# Reshaping a nanobody against a Methyloceanibacter surface antigen domain

A tryptophan on a β-strand, next to a helix bearing small alanines and a leucine, was the landmark of this binding site. It belonged to a surface antigen domain-containing protein from Methyloceanibacter sp., and the sequence used may be just one domain of that protein.

Target sequence: MAAASEGQQLGLSELKARLDQSDRVAAVQALDLALSELGDGVTLVWQRPERGLVGRIKPVSAFRDDKSRVCRHVVYSLALGAYQRQIEGVACREPNGSWSLG

Starting nanobody: QVQLVESGGGLVQAGGSLRLSCAASGSTFSIYAMGWYRQAPGKQRDFLAVITRGGFTGYADSVKGRFTISRDNAKNTAYLQMNSLKVEDTAVYYCAARRGLSPSGAYWGQGTQVTVSS

In silico complex, binder last:
Amino acid sequence: MAAASEGQQLGLSELKARLDQSDRVAAVQALDLALSELGDGVTLVWQRPERGLVGRIKPVSAFRDDKSRVCRHVVYSLALGAYQRQIEGVACREPNGSWSLG
Amino acid sequence: QVQLVESGGGLVQAGGSLRLSCAASGSTFSIYAMGWYRQAPGKQRDFLAVITRGGFTGYADSVKGRFTISRDNAKNTAYLQMNSLKVEDTAVYYCAARRGLSPSGAYWGQGTQVTVSS
Repeated sequence: MAAASEGQQLGLSELKARLDQSDRVAAVQALDLALSELGDGVTLVWQRPERGLVGRIKPVSAFRDDKSRVCRHVVYSLALGAYQRQIEGVACREPNGSWSLG
Repeated sequence: QVQLVESGGGLVQAGGSLRLSCAASGSTFSIYAMGWYRQAPGKQRDFLAVITRGGFTGYADSVKGRFTISRDNAKNTAYLQMNSLKVEDTAVYYCAARRGLSPSGAYWGQGTQVTVSS
């Protein structure tokens, strides 16, 4: 029986190392859009087909922190070819309109 | 200031296709990310698709595979190709222009009506 193909689940730092600068810019732009414009439970799908990169971003809840910043719990998955990683986190809106990860 | 005008809306049967255009004037089009949104009566405005100045695209999961956003910087125009239309796609469709990740907000067009009949 032939050996199964090498599917791998990457850690966050290994996946980051495989992303080029344009991939990282796209990932951040997609995150900002999803956090700023999407309601909870809505998934944004983005991709760079020439790289085999697909991202999915879902804001799942919103709250205000003790500094009255709007914060959102977000699920972010990235797939690069056969490799996949899902990240859960909290991002908060700063006064300048950017989002910071907590 | 950029001014945006949508066109290409209309009446179409379910299963059909439409291509919306968003023509920009009054500012350099190539510096904007362009987005498409829709709003049915009594509902909140829904995000559909975005294309950045560098050509990155993203879609709401509900329209991925049916809708395609594109841009032509030489013509100062963004497009939304809508295939396999359903009655629930009936709405006013808006384009928007945003300067990158700037907190300044977006410029909006006037909207174009899309009506999908069964």

All structures and outcomes here were computed rather than measured, so experiments might tell a different story. Residues are numbered sequentially along each chain, not by an antibody scheme.

In the starting model, the nanobody's Tyr59 and Asp61 paired backbone to backbone with the target's Val45 and Thr43. Binder Phe56, in CDR2, lay against target Trp46, Ala26 and Ala30, while framework Phe47 covered target Leu38 and Leu44. From CDR3, Arg98 formed a salt bridge with target Glu37. Each variant was built from the best design so far and compared with it.

## F56L and T57S

The first variant, F56L with T57S, ranked about level with the start and was not kept. Leucine preserved Phe56's packing against target Ala26 and Trp46 but lost Ala30, and serine, like threonine, only grazed the target strand. A smaller hydrophobic side chain seemed tolerable at position 56, at least in this pairing.

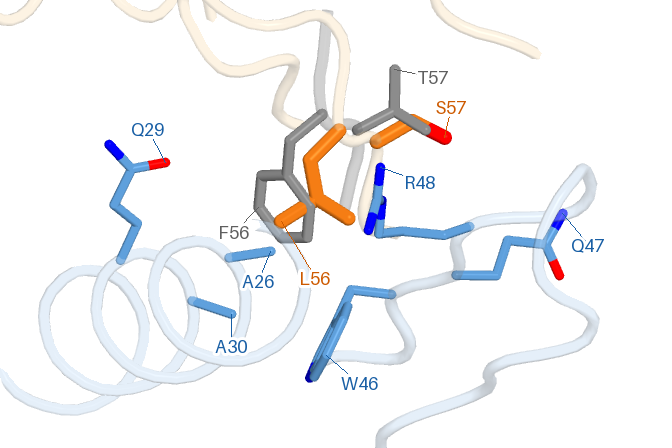
F56L and T57S near target Ala26, Ala30, Trp46 and Gln47, with old side chains in gray, new ones in orange and target residues in blue. Only one of the repeated predictions is pictured each time, with dashes for its possible hydrogen bonds; the description keeps to bonds found in a majority of the models.

## F56I and P103Y

Combining F56I with P103Y sharply decreased predicted affinity. Binder Phe56 had rested against target Trp46, whereas Pro103 in CDR3 had no stable contact, and the variant could not be placed reliably. Isoleucine's branching near the backbone may have fitted poorly, or losing proline may have altered the loop.

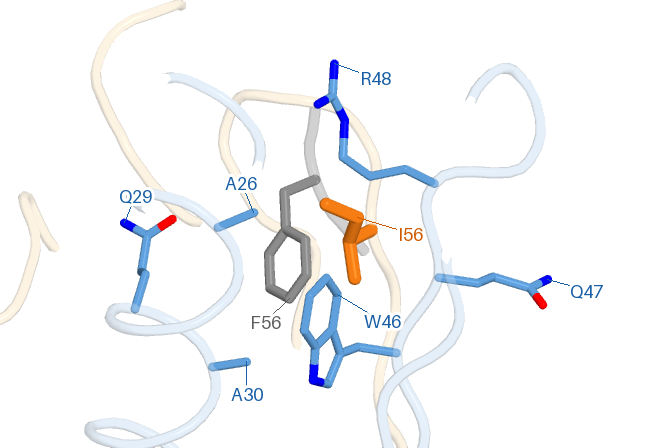
F56I beside target Ala26, Ala30 and Trp46.

## V50A

V50A came out ahead in the prediction and became the best design so far. This CDR2 position packed against target Leu33 as either valine or alanine, so the contacts did not explain the gain. Possibly the smaller side chain let the surfaces settle together more comfortably.

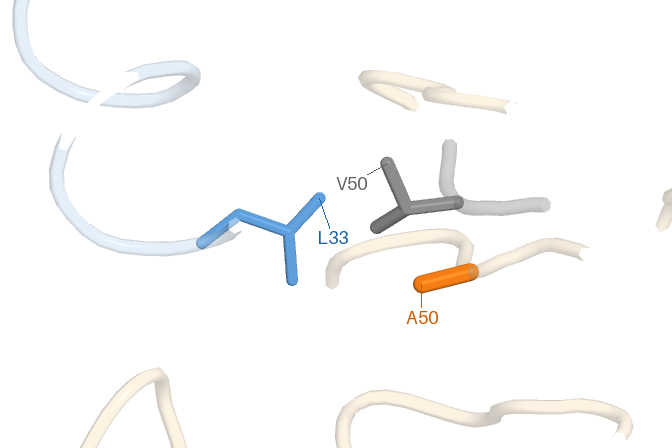
V50A next to target Leu33.

## Y59I and R98D

The variant carrying Y59I and R98D ranked far lower, with no dependable binding pose. Previously, binder Tyr59 had made a backbone hydrogen bond with target Val45, and binder Arg98 had paired with target Glu37. Aspartate would put a negative charge near that glutamate, a plausible source of repulsion, although the tyrosine replacement could also have contributed.

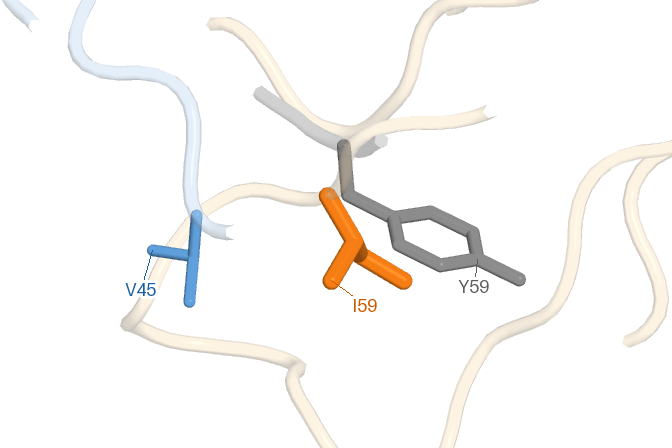
Y59I alongside target Val45.

## F56Y

F56Y came out far behind in the prediction. The binder's phenylalanine had nestled among target Ala26, Gln29, Ala30 and Trp46, and with tyrosine the complex no longer took a clear shape. The only difference was a hydroxyl group, which may have lacked room or a polar partner in that arrangement.

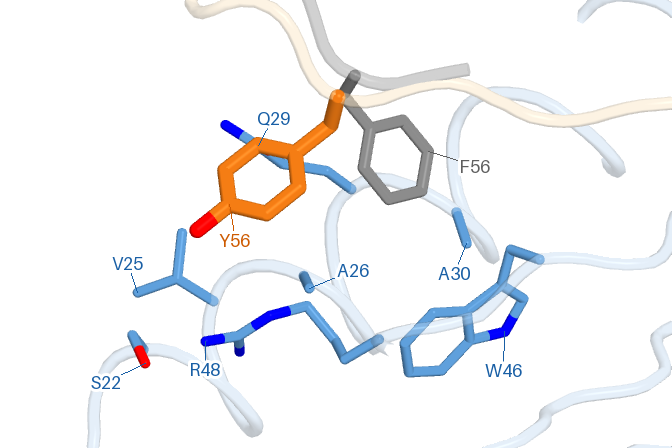
F56Y among target Ser22, Ala26, Gln29, Ala30 and Trp46.

## F56N

With F56N, predicted affinity decreased steeply, and the nanobody's position on the target became uncertain. Asparagine is short and polar, so it was probably a poor substitute for a ring lying against the target's alanines and Trp46.

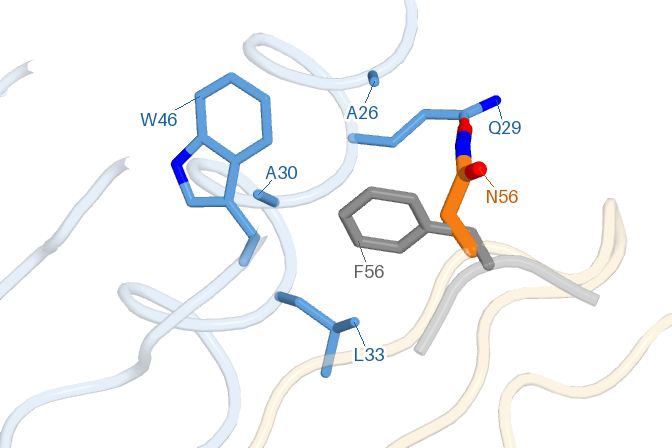
F56N facing target Ala26, Ala30, Leu33 and Trp46.

## F56W and Y59L

Together, F56W and Y59L ranked lower. Tryptophan retained the phenylalanine's packing partners and added a hydrogen bond to target Gln29. Binder Leu59 kept the backbone bond with target Val45, although binder Asp61 stopped packing against that valine. The extra hydrogen bond did not yield a better design, and either replacement could have carried the cost.

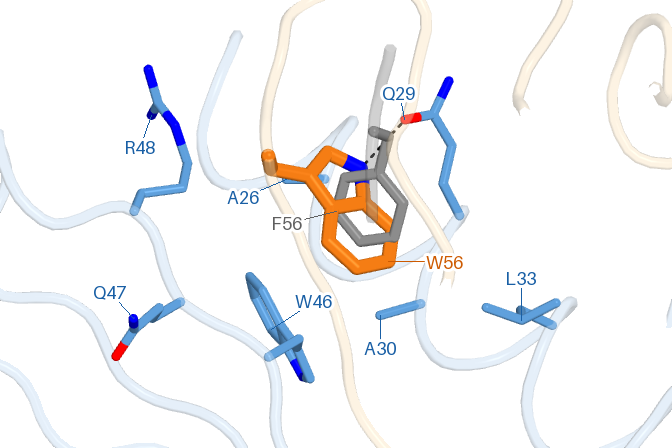
F56W with target Ala26, Gln29, Ala30 and Trp46.

## A50V and G58L

Pairing the reversal A50V with G58L left the variant far behind in the prediction, without a trustworthy pose. Binder Ala50 had packed against target Leu33, and binder Gly58 had brushed the same leucine along with target Leu44 and Val45. Enlarging both at once may have crowded this part of the interface.

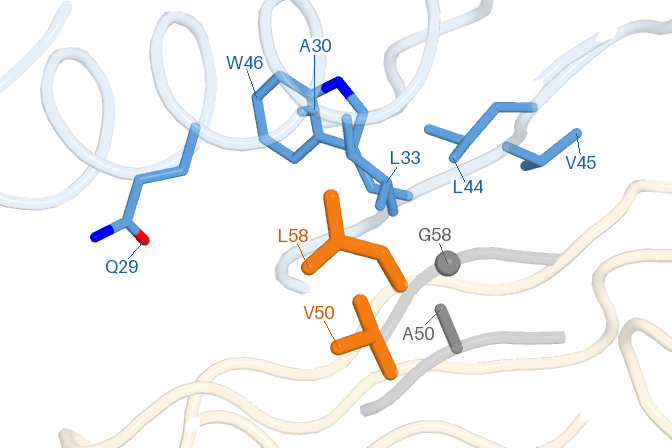
G58L and A50V near target Leu33, Leu44, Val45 and Trp46.

## F56Y and G58L

Predicted affinity decreased when F56Y was combined with G58L. Binder Leu58 packed against target Ala30, Leu44 and Trp46, while binder Tyr56 gave up Gln29 and Ala30 and formed hydrogen bonds with target Ser22, Asp23 and Arg48. Binder Thr57 gained a backbone bond with target Gln47, but binder Ala50 lost target Leu33.

A shifted fit that offered tyrosine polar partners might explain why the loss was milder than for F56Y alone. Even so, the new contacts did not add up to an improvement.

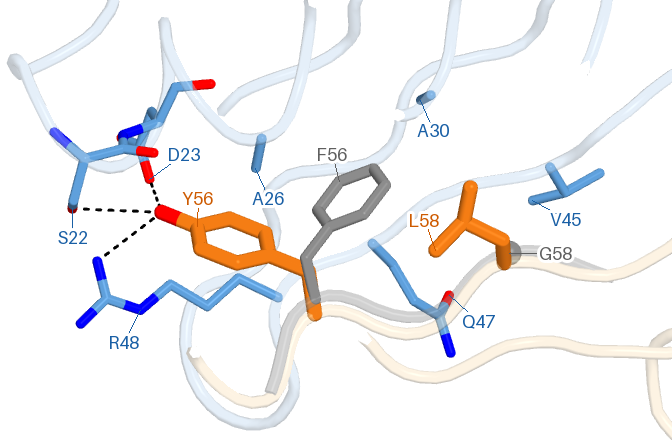
F56Y and G58L near target Ser22, Asp23, Ala30 and Arg48, with the old binder laid onto the new pose.

## G58F and L101I

G58F plus L101I came out behind in the prediction. Where glycine had made only glancing contact, the new ring packed against target Gln29, Ala30, Leu33, Leu44 and Trp46. In CDR3, position 101 switched from target Asp32 to Gln29. Meanwhile, binder Ala50 lost target Leu33 and binder Phe56 lost target Ala30, suggesting that the added ring competed with its neighbors for the same surface.

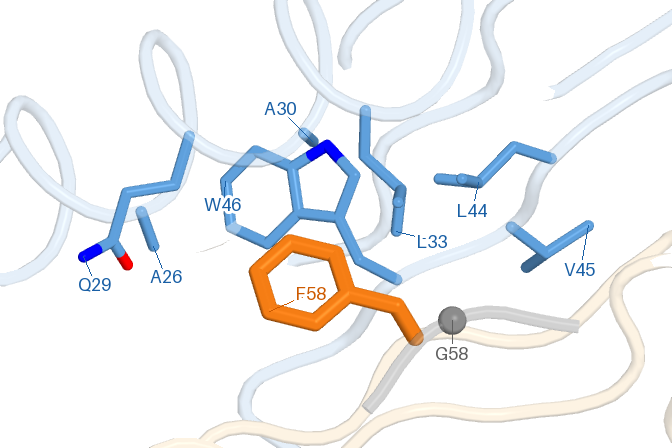
G58F among target Gln29, Ala30, Leu33, Leu44 and Trp46.

## T57I

T57I greatly increased predicted affinity and joined V50A in the best design so far. Threonine had only skimmed target Trp46, whereas isoleucine made a backbone-to-backbone hydrogen bond with target Gln47, extending the pairing along the strand. The backbone of binder Gly54 also bonded to target Arg48, and binder Asp61 gained a hydrogen bond to target Thr43. Some packing was given up, between binder Ala50 and target Leu33 and between binder Phe56 and target Ala26.

Because the bond to Gln47 involved only backbone atoms, the side chain probably acted indirectly. Isoleucine suits extended strands and is more hydrophobic than threonine, so it may have steadied CDR2 in a shape fit for pairing.

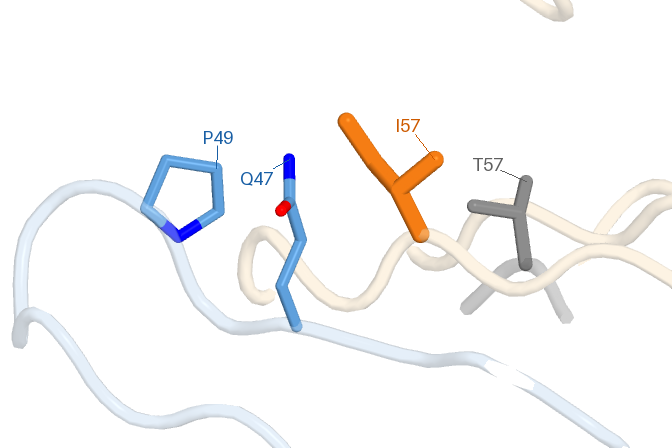
T57I beside target Gln47 and Pro49.

## G54S and I57T

A variant with G54S and the reversal I57T ranked far lower. Binder position 54 lost its bond to target Arg48, position 57 lost its pairing with target Gln47, and Asp61 lost its added bond to target Thr43. The older packing against the helix returned. This looked much like undoing the previous gain, though serine may have had its own cost.

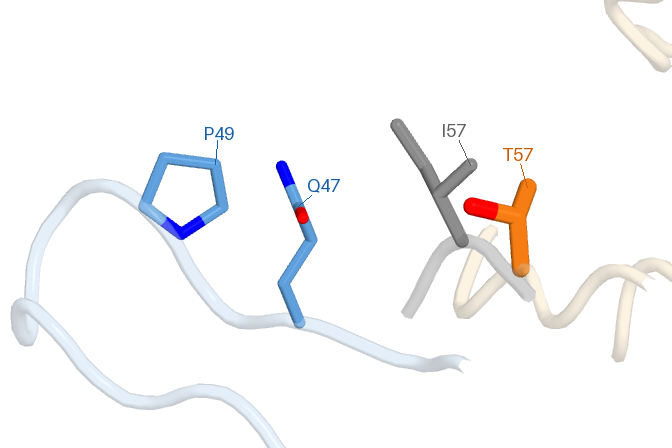
I57T next to target Gln47 and Pro49.

## G100K

The CDR3 replacement G100K decreased predicted affinity. Glycine had lightly touched target Gln29, and lysine formed a salt bridge with target Asp32. However, the hydrogen bonds to target Arg48, Gln47 and Thr43 that had arrived with T57I disappeared. The charge pair on the helix may have drawn the nanobody out of its alignment with the strand.

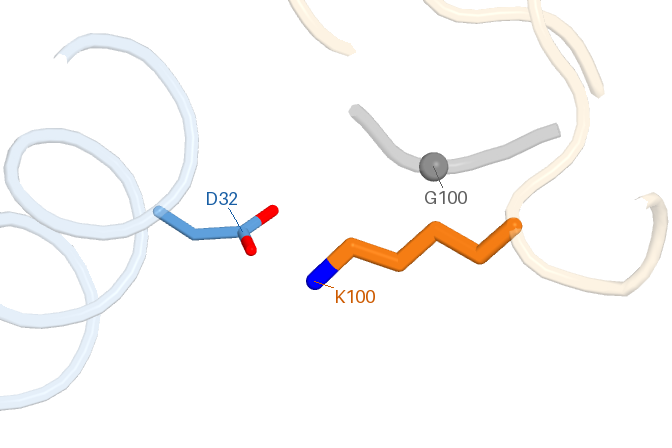
G100K and target Asp32, with the old binder superimposed on the new pose.

## G54S

On its own, G54S came out far behind in the prediction. Serine made a hydrogen bond to target Gln29, but the backbone bond to target Arg48 was gone, as was a bond from binder Asp61 to target Thr43. This replacement was therefore costly even with Ile57 still in the binder. Glycine can adopt backbone angles that other residues find difficult, and the loop may have needed that freedom.

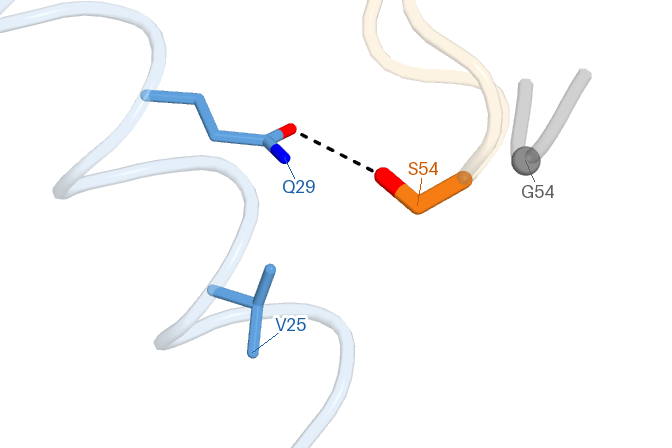
G54S near target Val25 and Gln29.

## G58R

G58R ranked far lower, and no convincing complex emerged. The binder's glycine had sat lightly against target Leu44, Val45 and Trp46. A long, charged arginine was probably hard to accommodate against this hydrophobic stretch, right between two binder residues that paired with the target backbone.

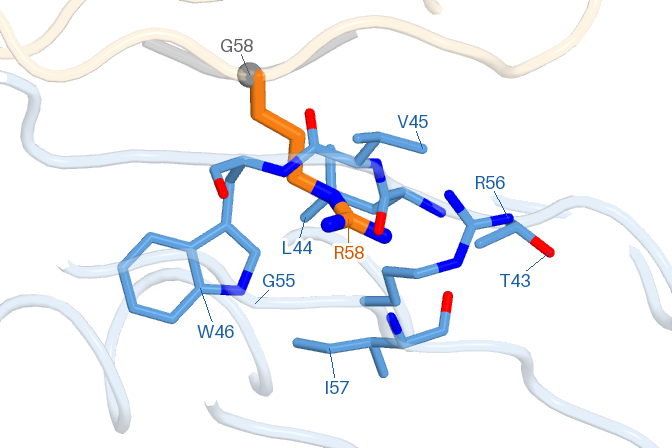
G58R by target Leu44, Val45 and Trp46, with the variant laid onto the earlier design's pose.

## I57T and L101I

Predicted affinity decreased greatly with I57T and L101I. Binder position 101 packed against target Gln29 both before and after. Threonine at 57 again lacked the backbone bond to target Gln47, and the accompanying bonds to target Arg48 and Thr43 were lost too. That pattern pointed toward the reversal, although L101I was never tested alone.

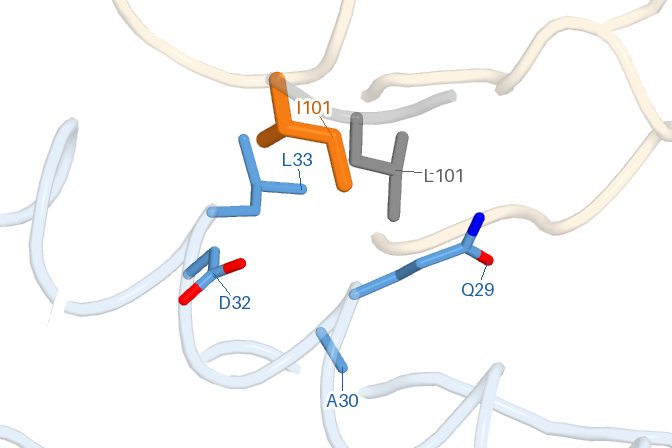
L101I facing target Gln29, Ala30, Asp32 and Leu33.

## R98L and S104R

The CDR3 pair R98L and S104R ranked higher, and both were carried into the best design so far. Leucine gave up the salt bridge with target Glu37 and found no lasting contact. Arginine at 104 formed a hydrogen bond to the backbone of target Asn96, where serine had had no regular partner. Its long reach may have helped, but neither replacement was isolated. In this combination, the original salt bridge was dispensable.

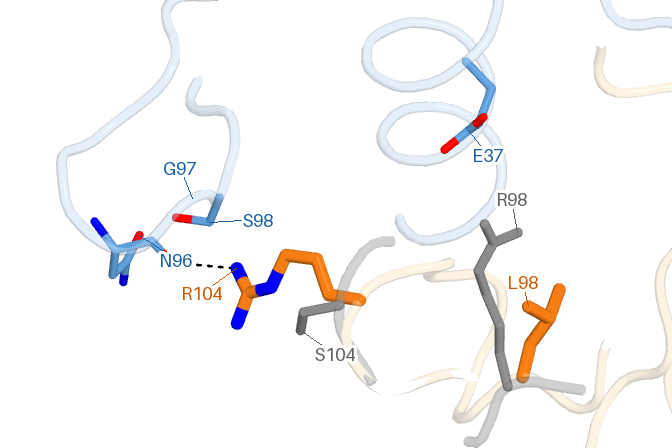
S104R and R98L with target Glu37, Asn96, Gly97 and Ser98.

## G100H

G100H left predicted affinity essentially unchanged and was not adopted. Histidine, like glycine, only brushed target Gln29. Binder Arg104 traded its bond to target Asn96 for one to the Gly97 backbone and a salt bridge with Asp32, while binder Leu101 lost its packing against target Leu33. The gains and losses may have roughly canceled.

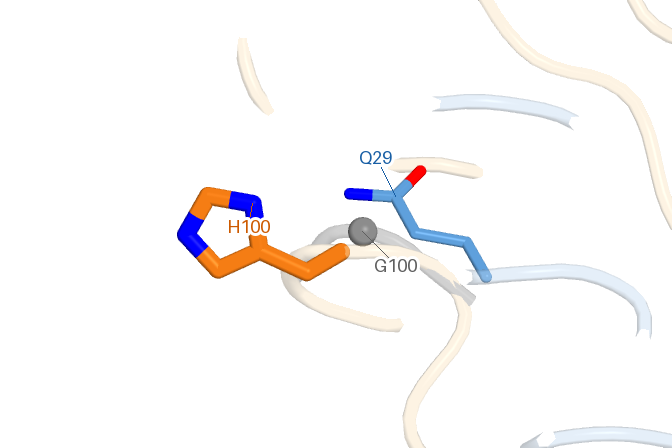
G100H close to target Gln29.

## The final design: V50A, T57I, R98L and S104R

The best design overall carried V50A, T57I, R98L and S104R. It ranked far higher than the starting nanobody, and its interface was predicted with confidence.

Final sequence: QVQLVESGGGLVQAGGSLRLSCAASGSTFSIYAMGWYRQAPGKQRDFLAAITRGGFIGYADSVKGRFTISRDNAKNTAYLQMNSLKVEDTAVYYCAALRGLSPRGAYWGQGTQVTVSS

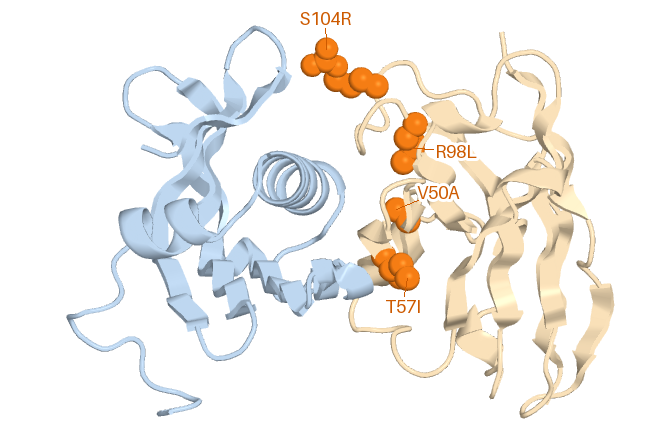
The whole final complex, with the target in pale blue, the binder in pale orange and side chains that differ from the start as orange spheres.

## What this target wants from a binder

Above all, the predictions favored backbone pairing along the target strand, with binder Ile57, Tyr59 and Asp61 opposite target Gln47, Val45 and Thr43. They strongly preferred isoleucine to threonine at binder position 57, and glycine to serine at 54, where the backbone reached target Arg48.

Beside that pairing, they favored hydrophobic side chains of the appropriate size. Binder Phe56 suited target Ala30 and Trp46, with leucine tolerated alongside T57S, and alanine was preferred to valine at binder position 50. Framework Phe47, never varied, covered target Leu33, Leu38 and Leu44, while binder Leu101 rested on target Gln29 and Leu33.

At the rim, the predictions favored binder Arg104, reaching the target's Asn96 backbone, in combination with Leu98. Target Glu37 still had a positive partner in framework Arg45, with binder Tyr37 and Pro103 packed against it.

The predictions argued against tyrosine or asparagine at binder position 56 and against bulk at 58, where every variant that replaced glycine ranked lower. They also gave reason to distrust a new salt bridge or hydrogen bond whenever it came at the expense of the bonds along the strand.